# A nanobody against zebrafish Nectin 1b, swap by swap

The nanobody covers a patch of β-strands and adjoining loops on the Ig-like V-type domain of Nectin 1b from Danio rerio. The strands offer many small or polar side chains, while one loop presents a phenylalanine and a proline. All structures and binding outcomes here come from computation, not from experiments.

Target sequence: GDTVELKCLFINGKPPVKISQVTWQKLINGTKQNVAIANPALGVSVLTPFKDRVSFKHPAVRQRTPSSLEDTTIVFSSLRLSDEAAYICEYTTFPAGNRENMVNLT

Starting nanobody: EVQLVESGGGLVQPGRSLTLSCAASGSTDIYYEDGWYRQAPGKQRELVAAKLDGSTYYADSVKGRFTISRDNAKNSIYLQMNSLRPEDTALYYCARRLLGAPLETYWGQGTQVTVSS

The predicted pose of the binder on its target:
């Protein structure tokens, strides 16, 4: 179909850490373009040109609940060939940390 | 764009107290994590205390003795250090991690704390 999910899961360790924000970026020739940001204090933003075509799959992300950022899967609607790229989801954690996962859209 | 300036370090005897201050300037007013790190000679820099919203972290070696706090009106971060030990001797840095965009981290120049007889 014309929709696809880019899945990003954070598997917490022991002791658990708090996820402070998640960012999604598209990788274009070594350059990162911001796609979406989820932050419990600031809310959810989807950036141009992805506005209206990209959303977070789970409504809990918008509700800013403590566990809502462990699964920040995004959904593309109305796919274009230009959307084919590597995408990075980056978890920023408290205290002091970050972790990236790369997901290809083909 | 954010500048951090630490102060309050010095030479103190074991068992005494110090308060470190970190004045931030040039910062935006968005969501950020503040932290105090320390580095002793020959060791890696370690996180001592951190604060983000209502969440606070302390390294095990300083729990119950050190307290991190903020004064938002003065854009300042503090580390109250009680019951100081020779092992607390280090160069202490404050850091601010800006959130709400790709992560940016800013560091101060450090202030020396020496705990010795």
């Amino acid at each position: 179909g014309d929709t696809v999910e880019l899945k990003c899961l954070f598997i917490n360790g022991k002791p658990p850490v708090k996820i402070s924000q998640v960012t999604w970026q598209k990788l274009i020739n070594g350059t990162k373009q911001n796609v979406a940001i989820a932050n419990p204090a600031l809310g959810v933003s989807v950036l141009t040109p992805f506005k209206d075509r990209v959303s977070f799959k789970h409504p809990a992300v918008r509700q800013r609940t403590p566990s809502s950022l462990e699964d920040t899967t995004i959904v593309f609607s109305s796919l274009r060939l230009s959307d084919e790229a590597a995408y990075i989801c980056e978890y920023t954690t408290f205290p002091a940390g970050n972790r990236e996962n790369m997901v290809n859209l083909t | 764009e954010v500048q951090l300036v630490e102060s309050g370090g010095g030479l103190v005897q074991p068992g005494r107290s110090l308060t470190l201050s970190c004045a931030a300037s040039g910062s935006t007013d968005i969501y950020y994590e503040d932290g105090w790190y320390r580095q002793a000679p020959g060791k890696q820099r370690e996180l001592v205390a951190a604060k983000l919203d209502g969440s606070t972290y302390y390294a095990d070696s300083v729990k119950g003795r050190f307290t991190i706090s903020r004064d938002n009106a003065k854009n300042s971060i503090y580390l109250q250090m009680n019951s100081l030990r020779p092992e607390d001797t280090a160069l202490y840095y404050c850091a601010r991690r800006l959130l709400g965009a790709p992560l940016e981290t800013y560091w101060g120049q450090g202030t020396q704390v020496t705990v010795s007889s």

Numbering runs sequentially along each chain, not by an antibody scheme, and residues belong to the nanobody unless marked as the target's. Each variant is built on and compared with the reference, the best design so far.

## CDR3 along the strands

G100L and A101L enlarge two residues whose backbones hydrogen-bond to target Q21. Calculations indicate that the pair is roughly neutral toward complex formation, so the reference stays. L101 lies against target T23, N34 and I37, but L100 only grazes target Q21, and both hydrogen bonds disappear. The new packing may simply offset the lost bonds.

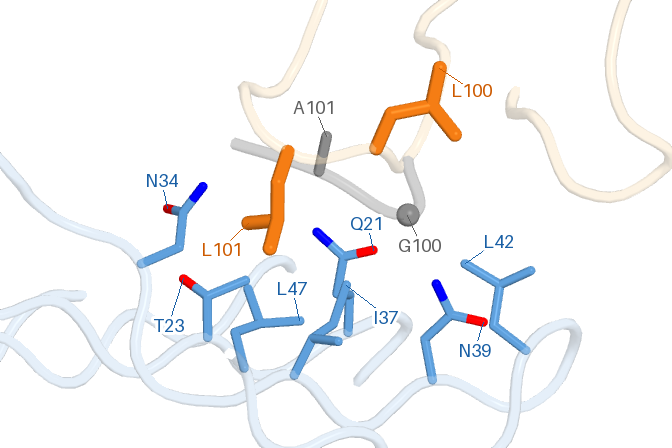
G100L and A101L near target Q21, T23, N34 and I37, with old side chains gray, new ones orange and target residues blue. Each close-up shows one of several predicted models, with close polar atoms joined by dashes; only those that persist from model to model count as bonds in the text.

## CDR1 beside the phenylalanine–proline loop

E33D shortens a glutamate that rests on target F94 and hydrogen-bonds to the backbone of target A96. The interface is predicted to become weaker, and the model cannot place the variant reliably. Since the charge is unchanged, reach may matter here.

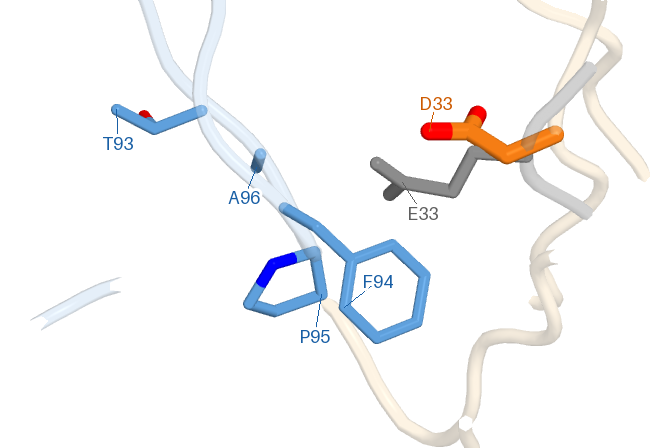
E33D beside target F94, P95 and A96.

E33F replaces the same loop-binding glutamate, alongside D53F at a CDR2 position with no consistent target contact. Predicted binding deteriorates sharply. No dependable pose emerges, and the loss cannot be assigned to either swap alone.

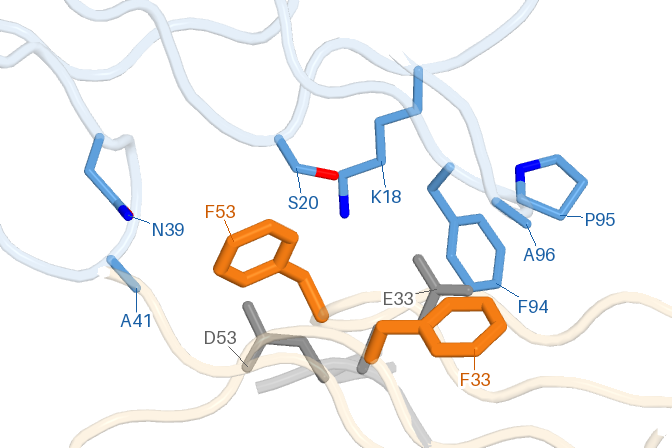
E33F and D53F, laid onto the reference pose, near target K18, S20 and F94.

E33Y again alters the contact with target F94 and A96, while L99H replaces a CDR3 leucine touching target Q21. Calculations indicate that the pair disfavors complex formation. The pose is too uncertain for contacts to explain why, and the starting design remains the reference.

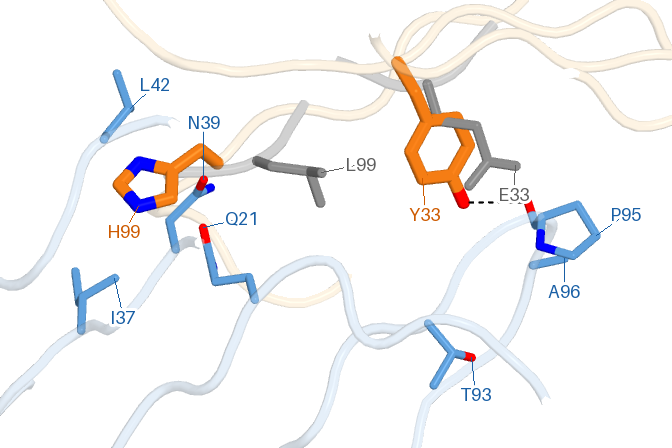
E33Y and L99H near target Q21, P95 and A96.

## CDR2 and the target lysine

L52D puts an acid in place of a leucine lying against target F94. The modelled interface becomes stronger, and this variant becomes the reference. D52 keeps that contact and adds a salt bridge to target K18, the likely source of the gain. Meanwhile, E33 shifts its hydrogen bond from target A96 to target S20, and Y31 loses touch with target N39.

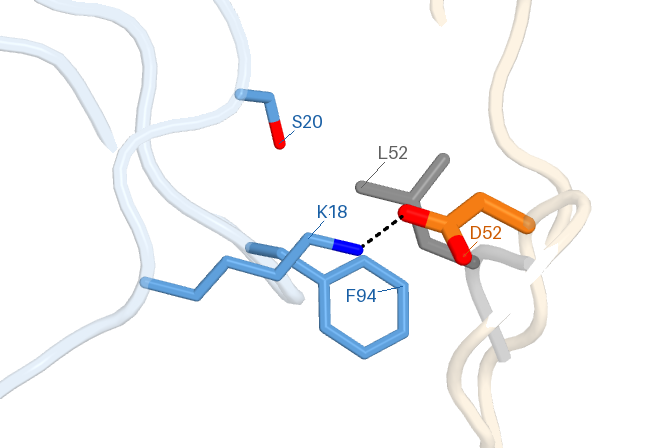
L52D among target K18, S20 and F94.

## CDR3 around target Q21 and T92

I30T changes a CDR1 residue with no lasting contact, and L103I reshapes a leucine resting on target T92. Predicted binding improves, and both swaps carry forward. T30 only brushes target L42, whereas I103 spans target Q21 and T92. R97 gives up its contacts with target P95, A96 and G97. Isoleucine branches closer to the backbone and may fit the strands better, but neither swap is tested alone.

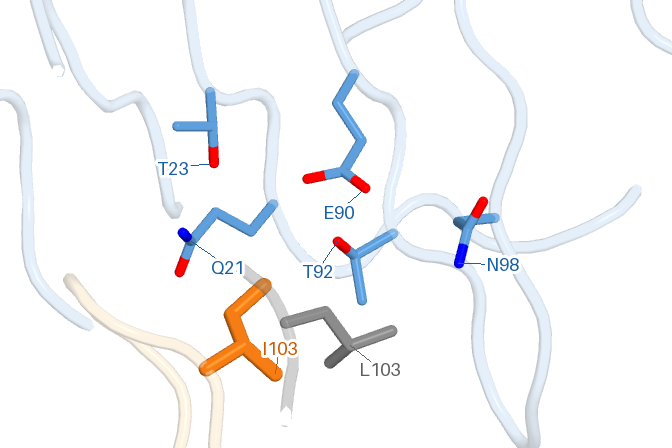
L103I near target Q21, T23 and T92.

L99F enlarges a leucine that now only skims target S20, Q21, N39, L42 and T92. Calculations indicate that it favors complex formation, and it joins the reference. F99 settles against target S20, Q21 and T92, suggesting that the ring fills space leucine leaves open. R97 regains its hydrogen bond to the backbone of target P95, while S55 loses one to target K18.

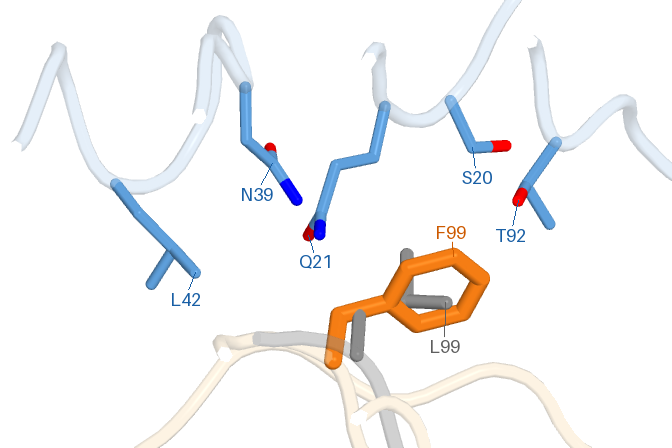
L99F among target S20, Q21 and T92.

## Where the strands meet the loop

E33F, this time alone, replaces the glutamate that hydrogen-bonds to target S20 and touches target F94. The interface is predicted to weaken. F33 touches both residues but cannot form the hydrogen bond, and R97 loses its bonds to the backbone of target T93 and P95. Together with E33D, this suggests that the position needs both a polar tip and enough length.

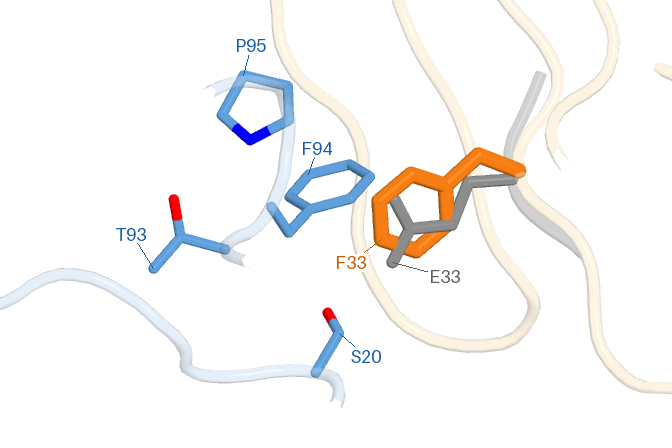
E33F beside target S20, T93, F94 and P95.

I103A trims the side chain spanning target Q21 and T92. Binding is expected to deteriorate. Alanine scarcely reaches either residue, so lost packing is the likely cause, although hydrogen bonds also rearrange around E33, S55 and R97.

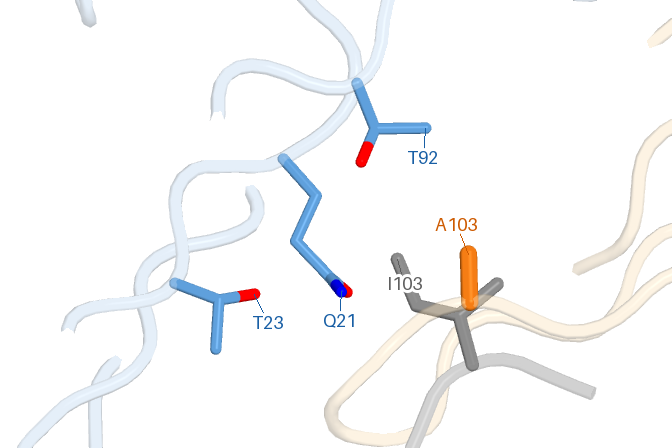
I103A near target Q21, T23 and T92.

## CDR1 and CDR2 around target K18

Y31W enlarges a ring lying on target A41 and L42, while D52E lengthens the acid that pairs with target K18 and touches target F94. Calculations indicate that the pair disfavors complex formation. Both new residues keep the same partners, so those contacts do not explain the loss. Shifts at E33, A50 and R97 hint that extra bulk disturbs the fit, but either swap could be responsible.

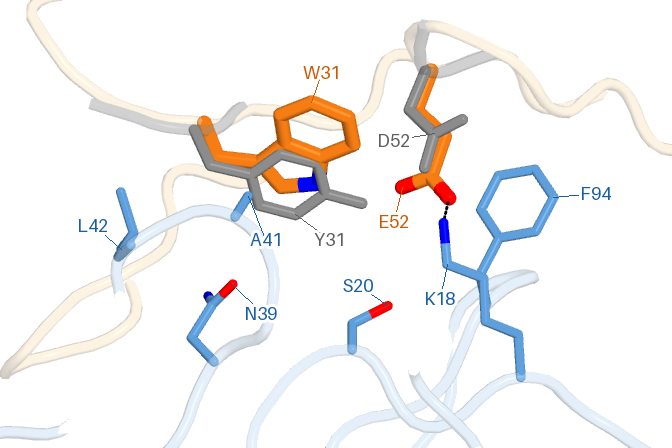
Y31W and D52E near target K18, A41, L42 and F94.

D52I puts a branched hydrocarbon in place of the aspartate contacting target K18 and F94. The modelled interface becomes much weaker. I52 still touches target F94, but the salt bridge is gone, as are the hydrogen bonds from E33 to target S20 and from R97 to target P95. Nonpolar contact apparently cannot replace the charge pair.

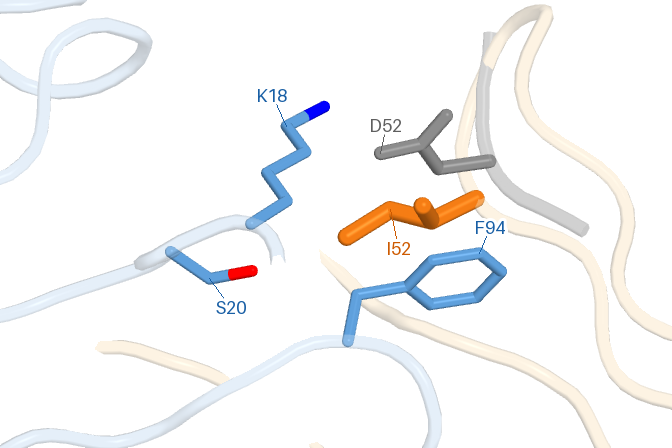
D52I among target K18, S20 and F94.

D52L returns that salt-bridging aspartate to the starting leucine. Predicted binding deteriorates sharply. Like isoleucine, leucine keeps the contact with target F94 but offers nothing to target K18, and the same neighboring hydrogen bonds disappear. This supports the inference that charge matters here, and the reference keeps D52.

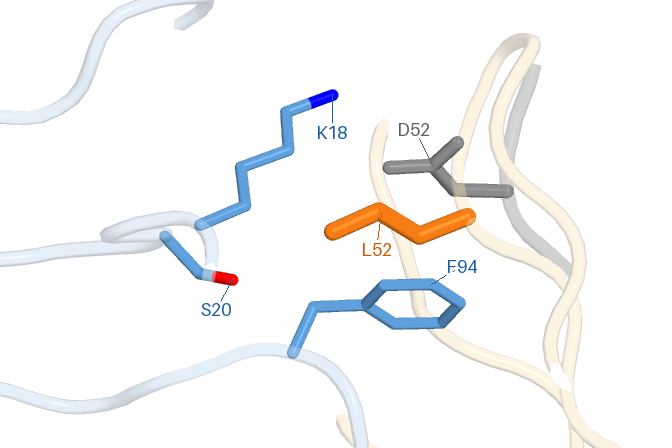
D52L beside target K18, S20 and F94.

## Side chains over the loop and strands

Y57R replaces a CDR2 tyrosine that lies against target F94 and P95. Calculations indicate that it strongly disfavors complex formation. There is no reliable pose to inspect, but a flexible, charged side chain may be a poor match for these two nonpolar rings.

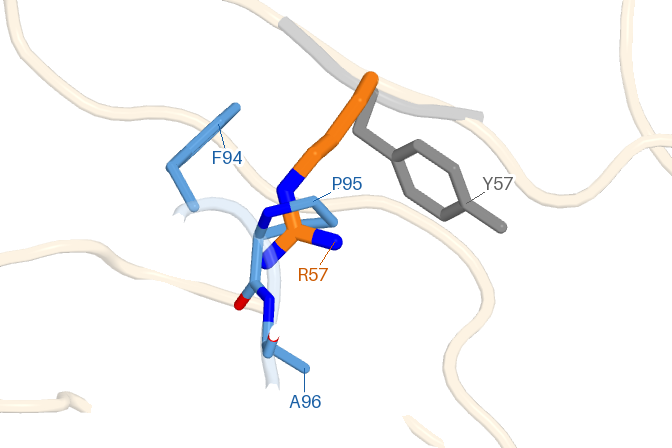
Y57R, laid onto the reference pose, near target F94, P95 and A96.

F99N exchanges the ring covering target S20, Q21 and T92 for a small amide. The interface is predicted to become much weaker. N99 hydrogen-bonds to target S20 but loses the packing, and Y57 slips off target F94. Although this patch is polar, covering it seems to be worth more than adding a hydrogen bond.

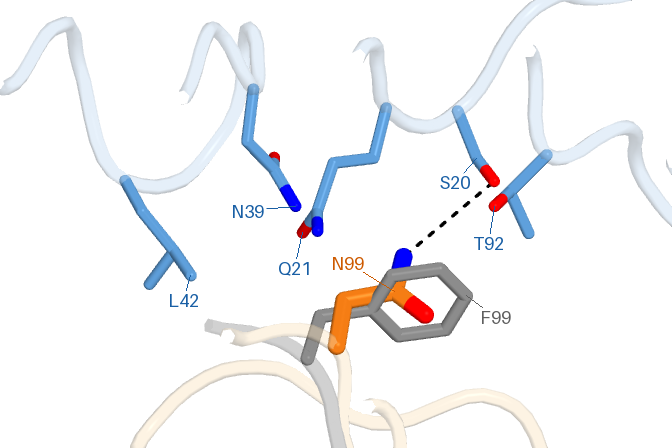
F99N among target S20, Q21 and T92.

S55Y enlarges a CDR2 serine touching target F94. Predicted binding persists about unchanged, and the reference keeps serine. Y55 contacts target K18 as well as target F94, so there appears to be room for a ring, with little to gain from it.

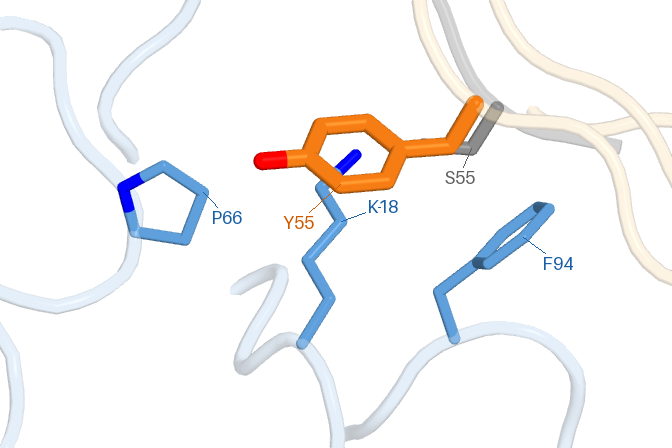
S55Y near target K18, P66 and F94.

Y31L replaces the CDR1 ring resting on target A41 and L42. Calculations indicate that it strongly disfavors complex formation. L31 touches the same residues, while R97 loses its hydrogen bond to target P95. These contacts do not account for so large a loss, though tyrosine's particular shape may matter.

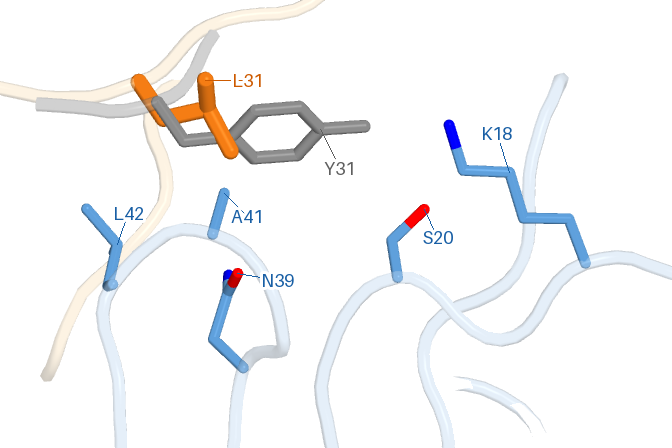
Y31L beside target N39, A41 and L42.

Y57K puts lysine in place of the tyrosine covering target F94 and P95. The modelled interface becomes much weaker. K57 retains only target P95, and a renewed hydrogen bond from S55 to target K18 does not compensate. As with arginine, a charged chain seems ill suited to this nonpolar spot.

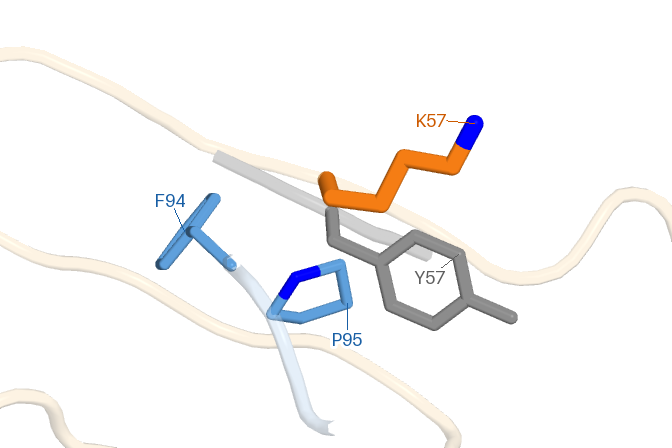
Y57K beside target F94 and P95.

Y57M gives the same tyrosine's place on target F94 and P95 to methionine. Predicted binding deteriorates, though less than with arginine or lysine. M57 keeps both contacts, suggesting that nonpolar character does part of the job and that a flat, rigid ring does it better.

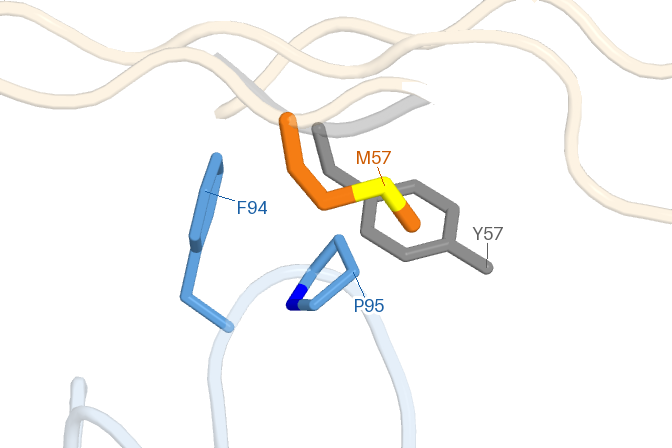
Y57M beside target F94 and P95.

## The whole interface

The best design overall carries I30T, L52D, L99F and L103I. It is predicted to bind far better than the starting nanobody, and its interface is modelled with confidence.

Final nanobody: EVQLVESGGGLVQPGRSLTLSCAASGSTDTYYEDGWYRQAPGKQRELVAAKDDGSTYYADSVKGRFTISRDNAKNSIYLQMNSLRPEDTALYYCARRLFGAPIETYWGQGTQVTVSS

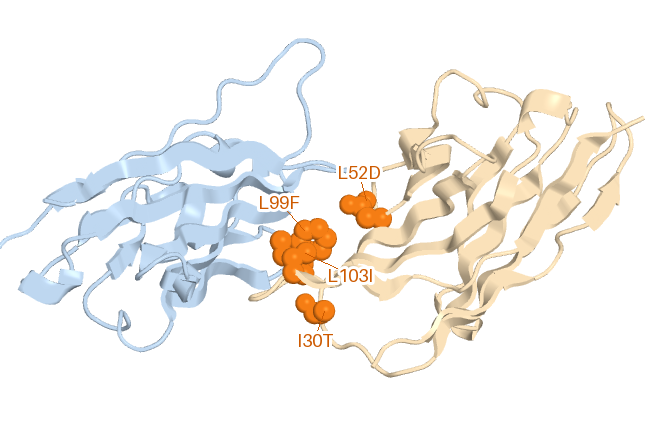
The final complex, with the target pale blue, the nanobody pale orange and side chains that differ from the start as orange spheres.

The predictions favor a binder that surrounds target F94 and P95. Tyrosine suits position 57, with the nanobody's L47, A50 and S55 completing the enclosure and R97 hydrogen-bonding to the nearby target backbone. Beside this loop, they favor two acids: aspartate at 52 to pair with target K18, and the longer glutamate at 33 to reach target S20. Over target Q21 and T92, they favor nonpolar bulk, with phenylalanine at 99 and a side chain such as isoleucine at 103. Tyrosine is the preferred cover at 31 for target A41 and L42.

Extra bulk at 55, or at 100 and 101 together, brings no clear predicted benefit. The predictions argue against a hydrocarbon at 52, positive charge at 57, a shorter or aromatic residue at 33, leucine at 31, and small side chains at 99 or 103.